Tuning a minibinder against a MarR family transcriptional regulator

Target, a MarR family transcriptional regulator: MLQYEHFLDLLLDNAKKLFYPEEWVSLDLSLSKTEVFCLLWMERNTDITMSKITELLDIPMSTTTGVVNRLVKKGYIERYRSDNDRRIVLIRLTDSGVKLVEEVKQNAAHYFNLVTEALSEEEKTFLLQIFQKVMNHIATSQQKPEEKRTSSSIKNIPIE

Starting minibinder, 64 residues: GVREIAESFARFYEEQARNGGPFPRGVYRFAFEMVEEPLRRGESDEELLEAMFSAPFFMLWWAS

Computed backbone of the complex, before any changes:
């Protein structure tokens, strides 16, 4: 009878678990999302400058400076001078930073398993195709028509 | 197949990283690399599926 409300409750409960991983893992709860993404980028890009990490995060330099300073204070990042040019200051993960990134990656794998454990490979594929269709539709609907189209396909709008 | 879907995901994320979208470009760049790296290395369908499911987790986590 209350199938719709029950379904919504299940979606919300599962969404909370996706959005609040600290309930399921030993991740340092004092880290902001931006700090975590900074560490993830640094694991993929060794010997990186403040300018490069600012570019990768796509945030203002003043914000990046704060993020990096907090991560240095927490012991996850360290600054050092380039062997090739000691005027250049680089940042890298410490051993603790590497361990934290590994925990974040393990948490992501855990959530992948939670979401997909009941799904066959066909169901996983279908769900990804649906997700892609929705994301493409949203992206196309937000584009200015002039901005990206030199020629366009026919657009079908009406829904009965 | 799975590989074609992964290629489509990678193209989508790359376009959003260039053009912008509801998430910061850095999030889209990260999602792109999560899917593109196993594609480039020729990894199995299972590894491609894992990558494609993991990228939305990080995007949704960012939004939460």
């Amino acid at each position: 009878m209350l199938q719709y409300e029950h379904f919504l409750d299940l979606l919300l409960d599962n969404a909370k678990k996706l959005f609040y991983p600290e309930e399921w893992v030993s991740l340092d709860l004092s880290l902001s999302k931006t700090e975590v993404f900074c560490l993830l980028w640094m694991e993929r890009n060794t010997d990186i400058t403040m300018s490069k990490i600012t570019e990768l995060l796509d945030i203002p330099m003043s914000t990046t400076t704060g993020v990096v300073n907090r991560l240095v204070k927490k012991g996850y990042i360290e600054r050092y001078r380039s062997d090739n040019d000691r005027r250049i200051v680089l940042i890298r993960l410490t051993d603790s930073g590497v361990k934290l990134v590994e925990e974040v990656k393990q948490n992501a794998a855990h959530y992948f398993n939670l979401v997909t454990e009941a799904l066959s490979e066909e169901e996983k594929t279908f769900l990804l195709q649906i997700f892609q269709k929705v994301m493409n539709h949203i992206a196309t609907s937000q584009q200015k028509p002039e901005e990206k189209r030199t020629s366009s396909s026919i657009k079908n709008i009406p829904i009965e | 197949g799975v590989r074609e879907i992964a290629e489509s995901f990678a193209r989508f994320y790359e376009e959003q990283a260039r053009n912008g979208g509801p998430f910061p470009r850095g999030v889209y760049r990260f999602a792109f690399e999560m899917v593109e790296e196993p594609l480039r290395r020729g990894e199995s369908d299972e590894e491609l599926l894992e990558a494609m499911f993991s990228a939305p987790f990080f995007m949704l986590w960012w939004a939460s």

The site is mostly helical. The binder's first helix lies along target residues L128 to A139, and its second meets target F37, W41 and R44. Its third, rich in aromatic side chains, covers a largely hydrophobic surface that includes target F19, F37, F112 and L128. All structures here, and all judgments of whether binding rises, falls or holds, are computed rather than measured. Each candidate is built on the incumbent, the best design so far, and compared with it.

1. Problem: Binder S54, in the third helix, only grazes target F112. What happens to binding with S54Y? Solution: Binding is predicted to improve, and this candidate becomes the incumbent. The tyrosine rests against target A108, A109 and F112, and several nearby contacts rearrange. Its ring probably covers hydrophobic surface that serine is too small to reach.

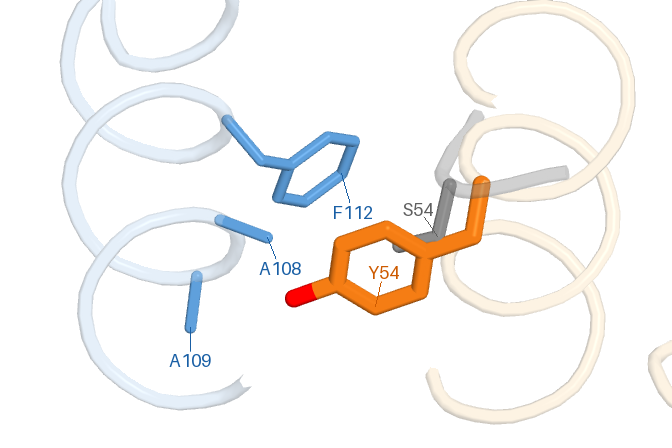
S54Y beside target A108, A109 and F112, with the old side chain gray, the new one orange and target residues blue. Throughout, dashed lines are the polar contacts of just the one model drawn; the description keeps to bonds found in a majority of the models.

2. Problem: Binder R29, in the second helix, lies against target W41 and hydrogen-bonds to the backbone of target E55. How does R29L compare with the incumbent? Solution: Its predicted affinity is a close match, so the incumbent stays. Leucine loses the hydrogen bond but still meets target W41, which suggests that the bond is dispensable.

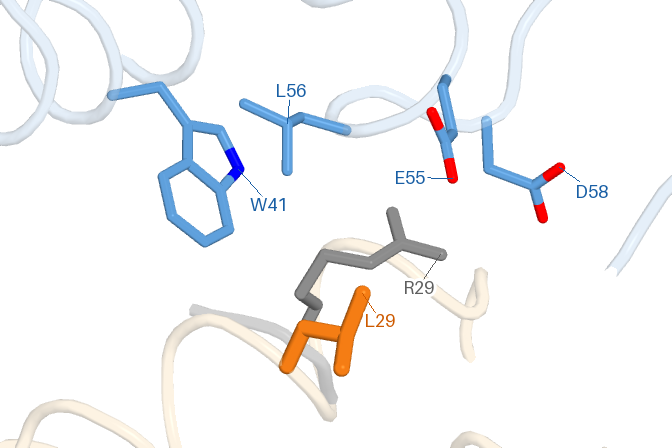
R29L with target W41, E55, L56 and D58.

3. Problem: Binder F53, in the third helix, nestles among target F112, T116, K124, L127 and L128. Will F53R bind worse? Solution: Yes, the prediction is worse. Arginine keeps the contact with target F112 and forms a salt bridge to target E121, but brings its positive charge close to target K124. The bridge apparently cannot repay the lost hydrophobic packing.

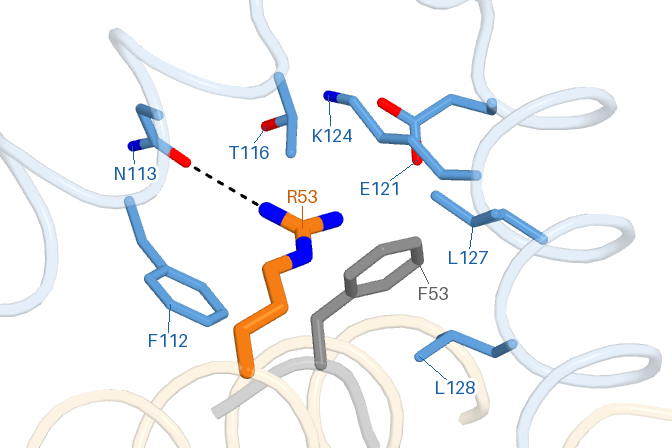
F53R with target F112, T116, E121, K124, L127 and L128.

4. Problem: Binder F23, in a loop, brushes target M135, while binder R25, in the second helix, brushes target D58. What do F23Y and R25D together do to binding? Solution: Predicted binding deteriorates. The tyrosine finds no lasting contact, and the aspartate makes a backbone hydrogen bond to target D58 while placing two negative charges close together. Repulsion is a plausible cause, though neither swap is tested alone.

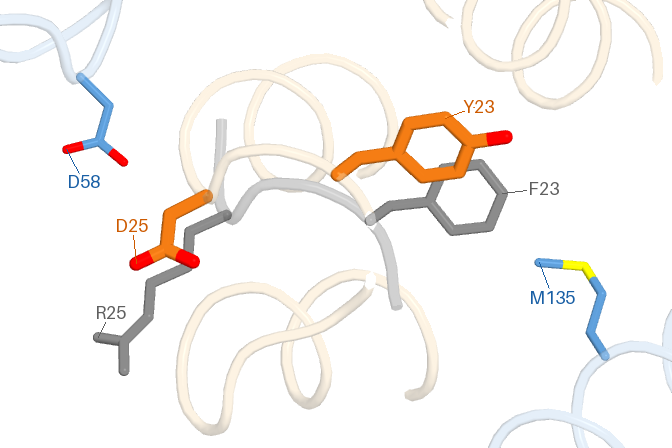
F23Y and R25D with target D58 and M135.

5. Problem: In the second helix, binder V27 touches target F37, and binder F30 touches target F37, L40, W41 and R44. How does a candidate with V27L and F30L measure up? Solution: It is computed to be about level and is not adopted. Both leucines meet target F37, and binder L30 also retains target L40 and W41. Aliphatic side chains seem adequate for this patch.

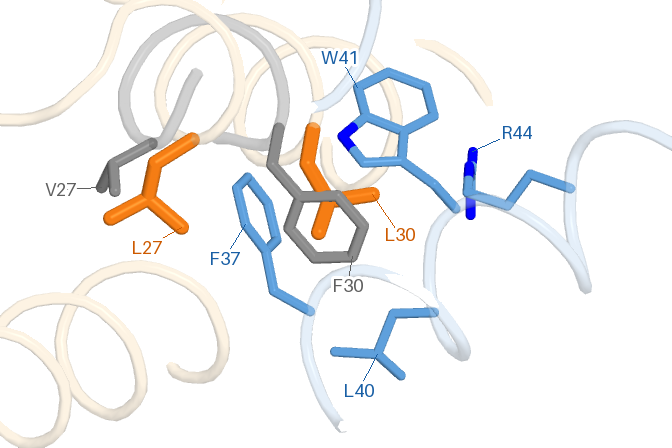
V27L and F30L with target F37, L40, W41 and R44.

6. Problem: Binder S8, in the first helix, hydrogen-bonds to target Q132, and binder F53 fills the hollow between target F112 and L128. Do S8A and F53I weaken binding? Solution: Yes, according to the prediction. Alanine gives up the hydrogen bond, and isoleucine reaches target F112, K124 and L128 but not T116 or L127. Either loss could be responsible.

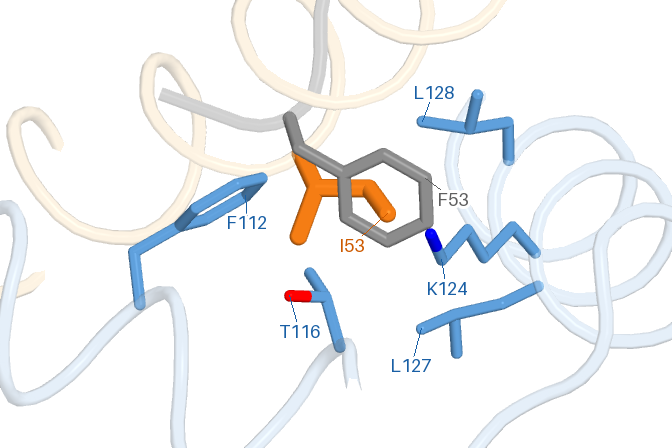
F53I with target F112, T116, K124, L127 and L128.

7. Problem: Binder I5, in the first helix, touches target Q129, and binder L49, in the third, touches target E121. What follows from I5R with L49E? Solution: Predicted binding stays level, and the incumbent stands. The arginine skims target T125, and the glutamate sits near the like charge of target E121. Both positions may be exposed enough for water to soften the effect of a charge.

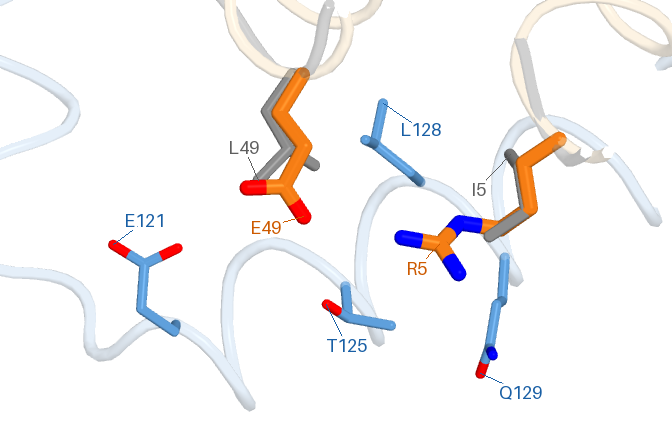
I5R and L49E with target E121, T125, L128 and Q129.

8. Problem: Binder V27 leans on the ring of target F37. How does V27N compare in affinity? Solution: It is predicted to fall far short of the incumbent. The modelled placement is too uncertain for new contacts to be described. Since leucine is tolerated here in candidate 5, polarity is the likelier problem than size: an amide may disrupt the hydrophobic contact or the binder's own fold.

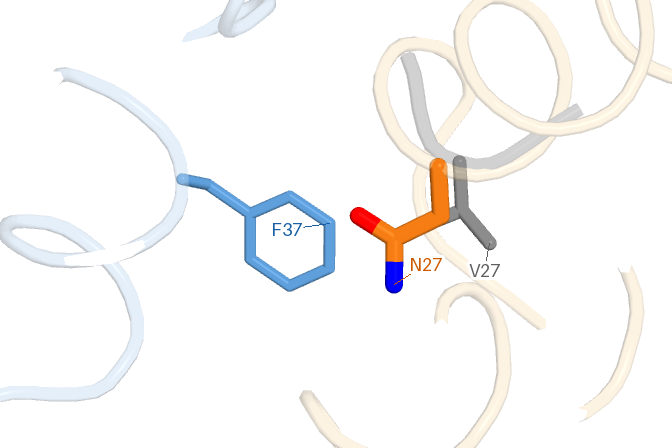
V27N with target F37.

9. Problem: Binder I5 rests against target Q129. Is I5Y going to bind worse? Solution: No, it is expected to bind about equally, and isoleucine stays. Tyrosine touches target T125 and Q129 and hydrogen-bonds to the latter, while binder F53 loses touch with target T116. Added contacts need not bring a net gain.

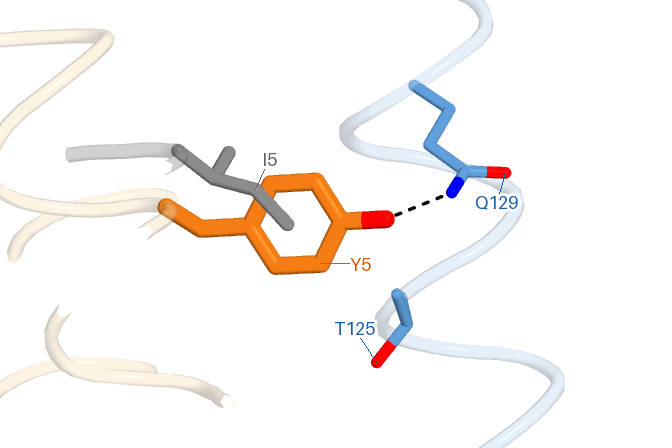
I5Y with target T125 and Q129.

10. Problem: What happens when the same neighbor of target Q129, binder I5, takes the swap I5K? Solution: Modelled binding holds steady, leaving the incumbent in place. Lysine makes only glancing contact with target Q129 and Q132. With arginine and tyrosine also tolerated, this position probably contributes little.

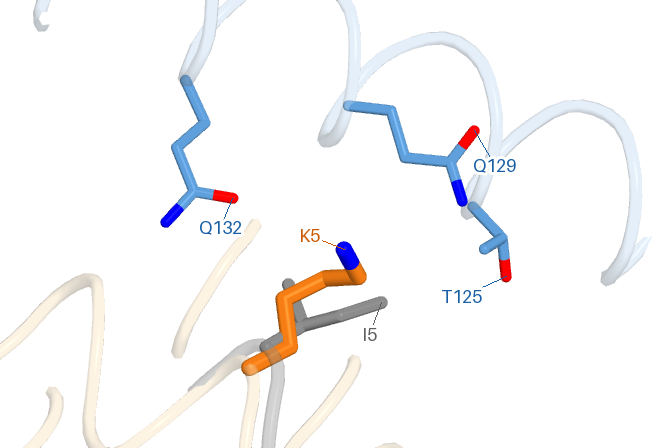
I5K with target T125, Q129 and Q132.

11. Problem: Binder M52, in the third helix, sits against target L128. Where does M52R stand relative to the incumbent? Solution: Its predicted affinity falls short. Arginine still touches target L128, although binder I5 loses target Q129. The contacts explain little, but a charge beside a hydrophobic patch may be costly.

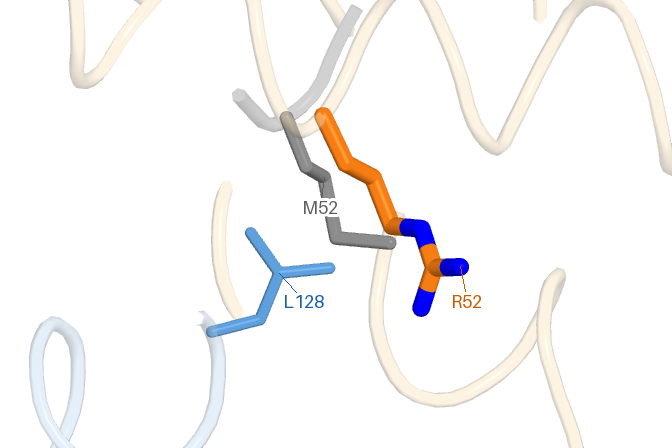
M52R with target L128.

12. Problem: The ring of binder F53 spans target F112, T116, K124, L127 and L128. Does F53Q bind less well? Solution: Yes, weaker binding is predicted. Glutamine retains only target F112, and binder Y54 loses its own contact with that residue. Taken with the arginine and isoleucine candidates, this suggests that the hollow needs a side chain both large and nonpolar.

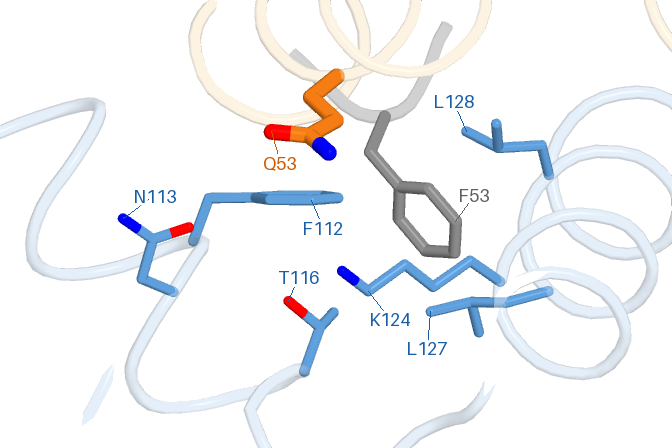
F53Q with target F112, T116, K124, L127 and L128.

13. Problem: Binder F9, in the first helix, touches target L128, F131 and Q132, and the binder's terminal S64 hydrogen-bonds to target K33. How does binding respond to F9W with S64Q? Solution: It is predicted to deteriorate. Tryptophan keeps the same neighbors and adds a hydrogen bond to target Q132. Glutamine meets target Y20 and keeps the backbone bond to target K33, but loses the side-chain one. That loss or the tryptophan's bulk could be to blame.

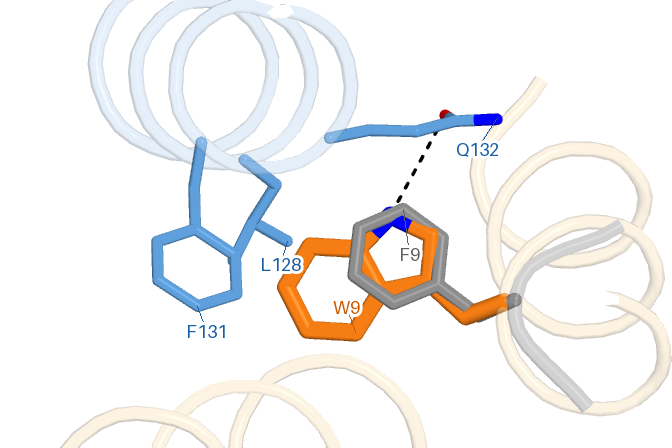
F9W with target L128, F131 and Q132.

14. Problem: Binder G26, in the second helix, lies just within reach of target F37, W41, L56, L57 and D58. Binder F57, in the third, touches target F19. How does G26S with F57L compare? Solution: It outperforms the incumbent in predicted affinity, and both swaps carry forward. Serine fits against target F37 and L57 and hydrogen-bonds to the latter's backbone, while the new leucine meets target L18. Binder R29 loses its bond to target E55. The serine may fill a small gap, but the credit cannot be divided between the swaps.

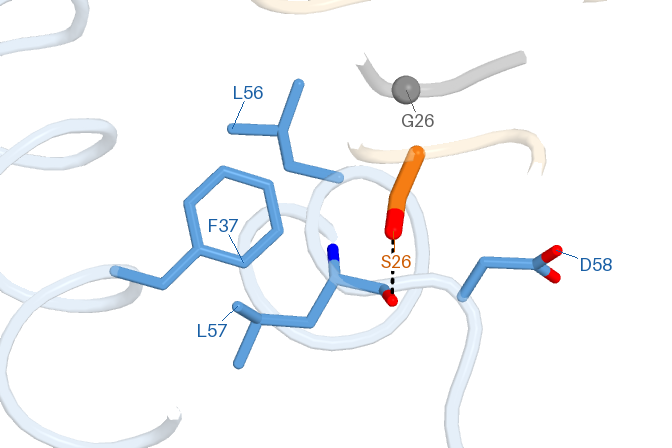
G26S with target F37, L56, L57 and D58.

15. Problem: Binder F9 contacts target L128, F131 and Q132, while binder P56, in the third helix, has no stable partner in the incumbent. Will F9H with P56M bind worse? Solution: No, it is predicted to bind better and becomes the incumbent. Histidine hydrogen-bonds to target Q132 and the backbone of target L128. It leaves target F131, which binder M56 and M59 now cover. The pair plausibly matches polar and nonpolar partners better, and removing proline may steady the helix, though neither swap is isolated.

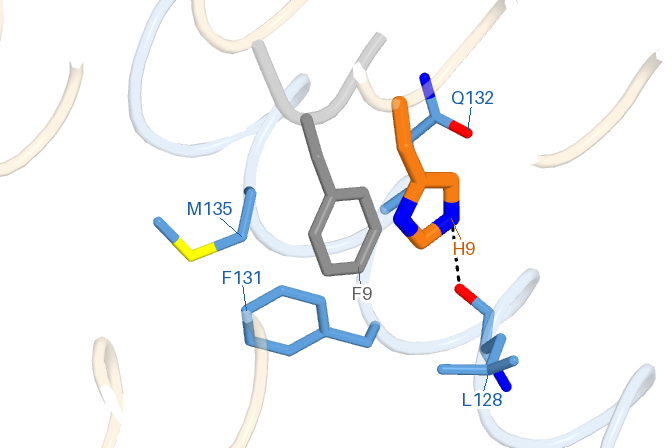
F9H with target L128, F131, Q132 and M135.

16. Problem: Binder I5 now touches target T125 and Q129. What does I5L do to binding? Solution: Predicted binding stays level, so the swap is not kept. Leucine has the same partners, although binder H9 loses its hydrogen bond to target Q132. Position 5 again appears permissive.

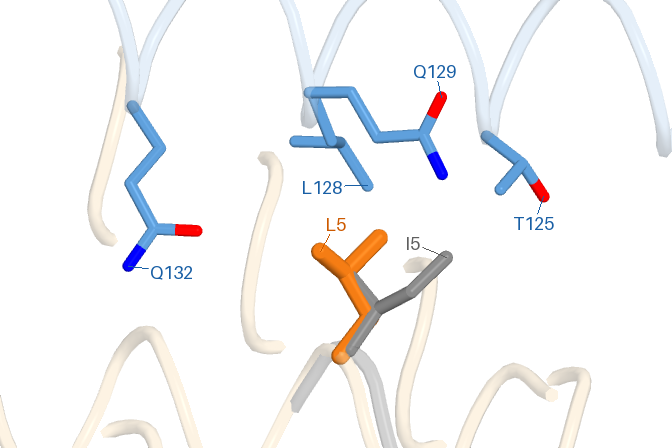
I5L with target T125, L128, Q129 and Q132.

The best design overall is candidate 15, which carries F9H, G26S, S54Y, P56M and F57L. It is predicted to bind far better than the start, and its interface is modelled with confidence.

Final sequence: GVREIAESHARFYEEQARNGGPFPRSVYRFAFEMVEEPLRRGESDEELLEAMFYAMLFMLWWAS

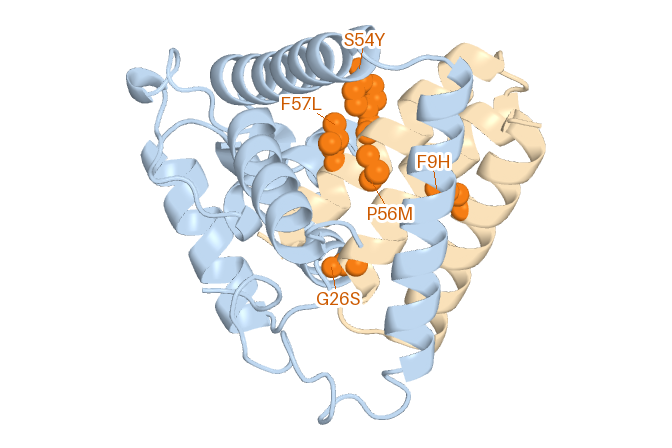
The final complex, with the target pale blue, the binder pale orange and side chains that differ from the start as orange spheres.

The predictions favor a hydrophobic center on the binder's third helix: phenylalanine at 53 between target F112 and L128, tyrosine at 54 over target A108 and A109, and methionine rather than arginine at 52. On the second helix, they favor nonpolar side chains at 27 and 30 against target F37. Binder F12, W61 and W62 also line the modelled interface, but no swap tests them.

Two further preferences come as pairs in the binder: a small hydrogen-bonding serine at 26 with leucine at 57, and a polar histidine at 9 with methionine at 56. Position 5 accepts varied side chains, and 29 accepts leucine. The predictions argue against a polar residue at 27 above all, and against polar or charged ones at 53. Less certainly, because these swaps come with partners, they disfavor an acid at 25 beside target D58, isoleucine at 53 and tryptophan at 9.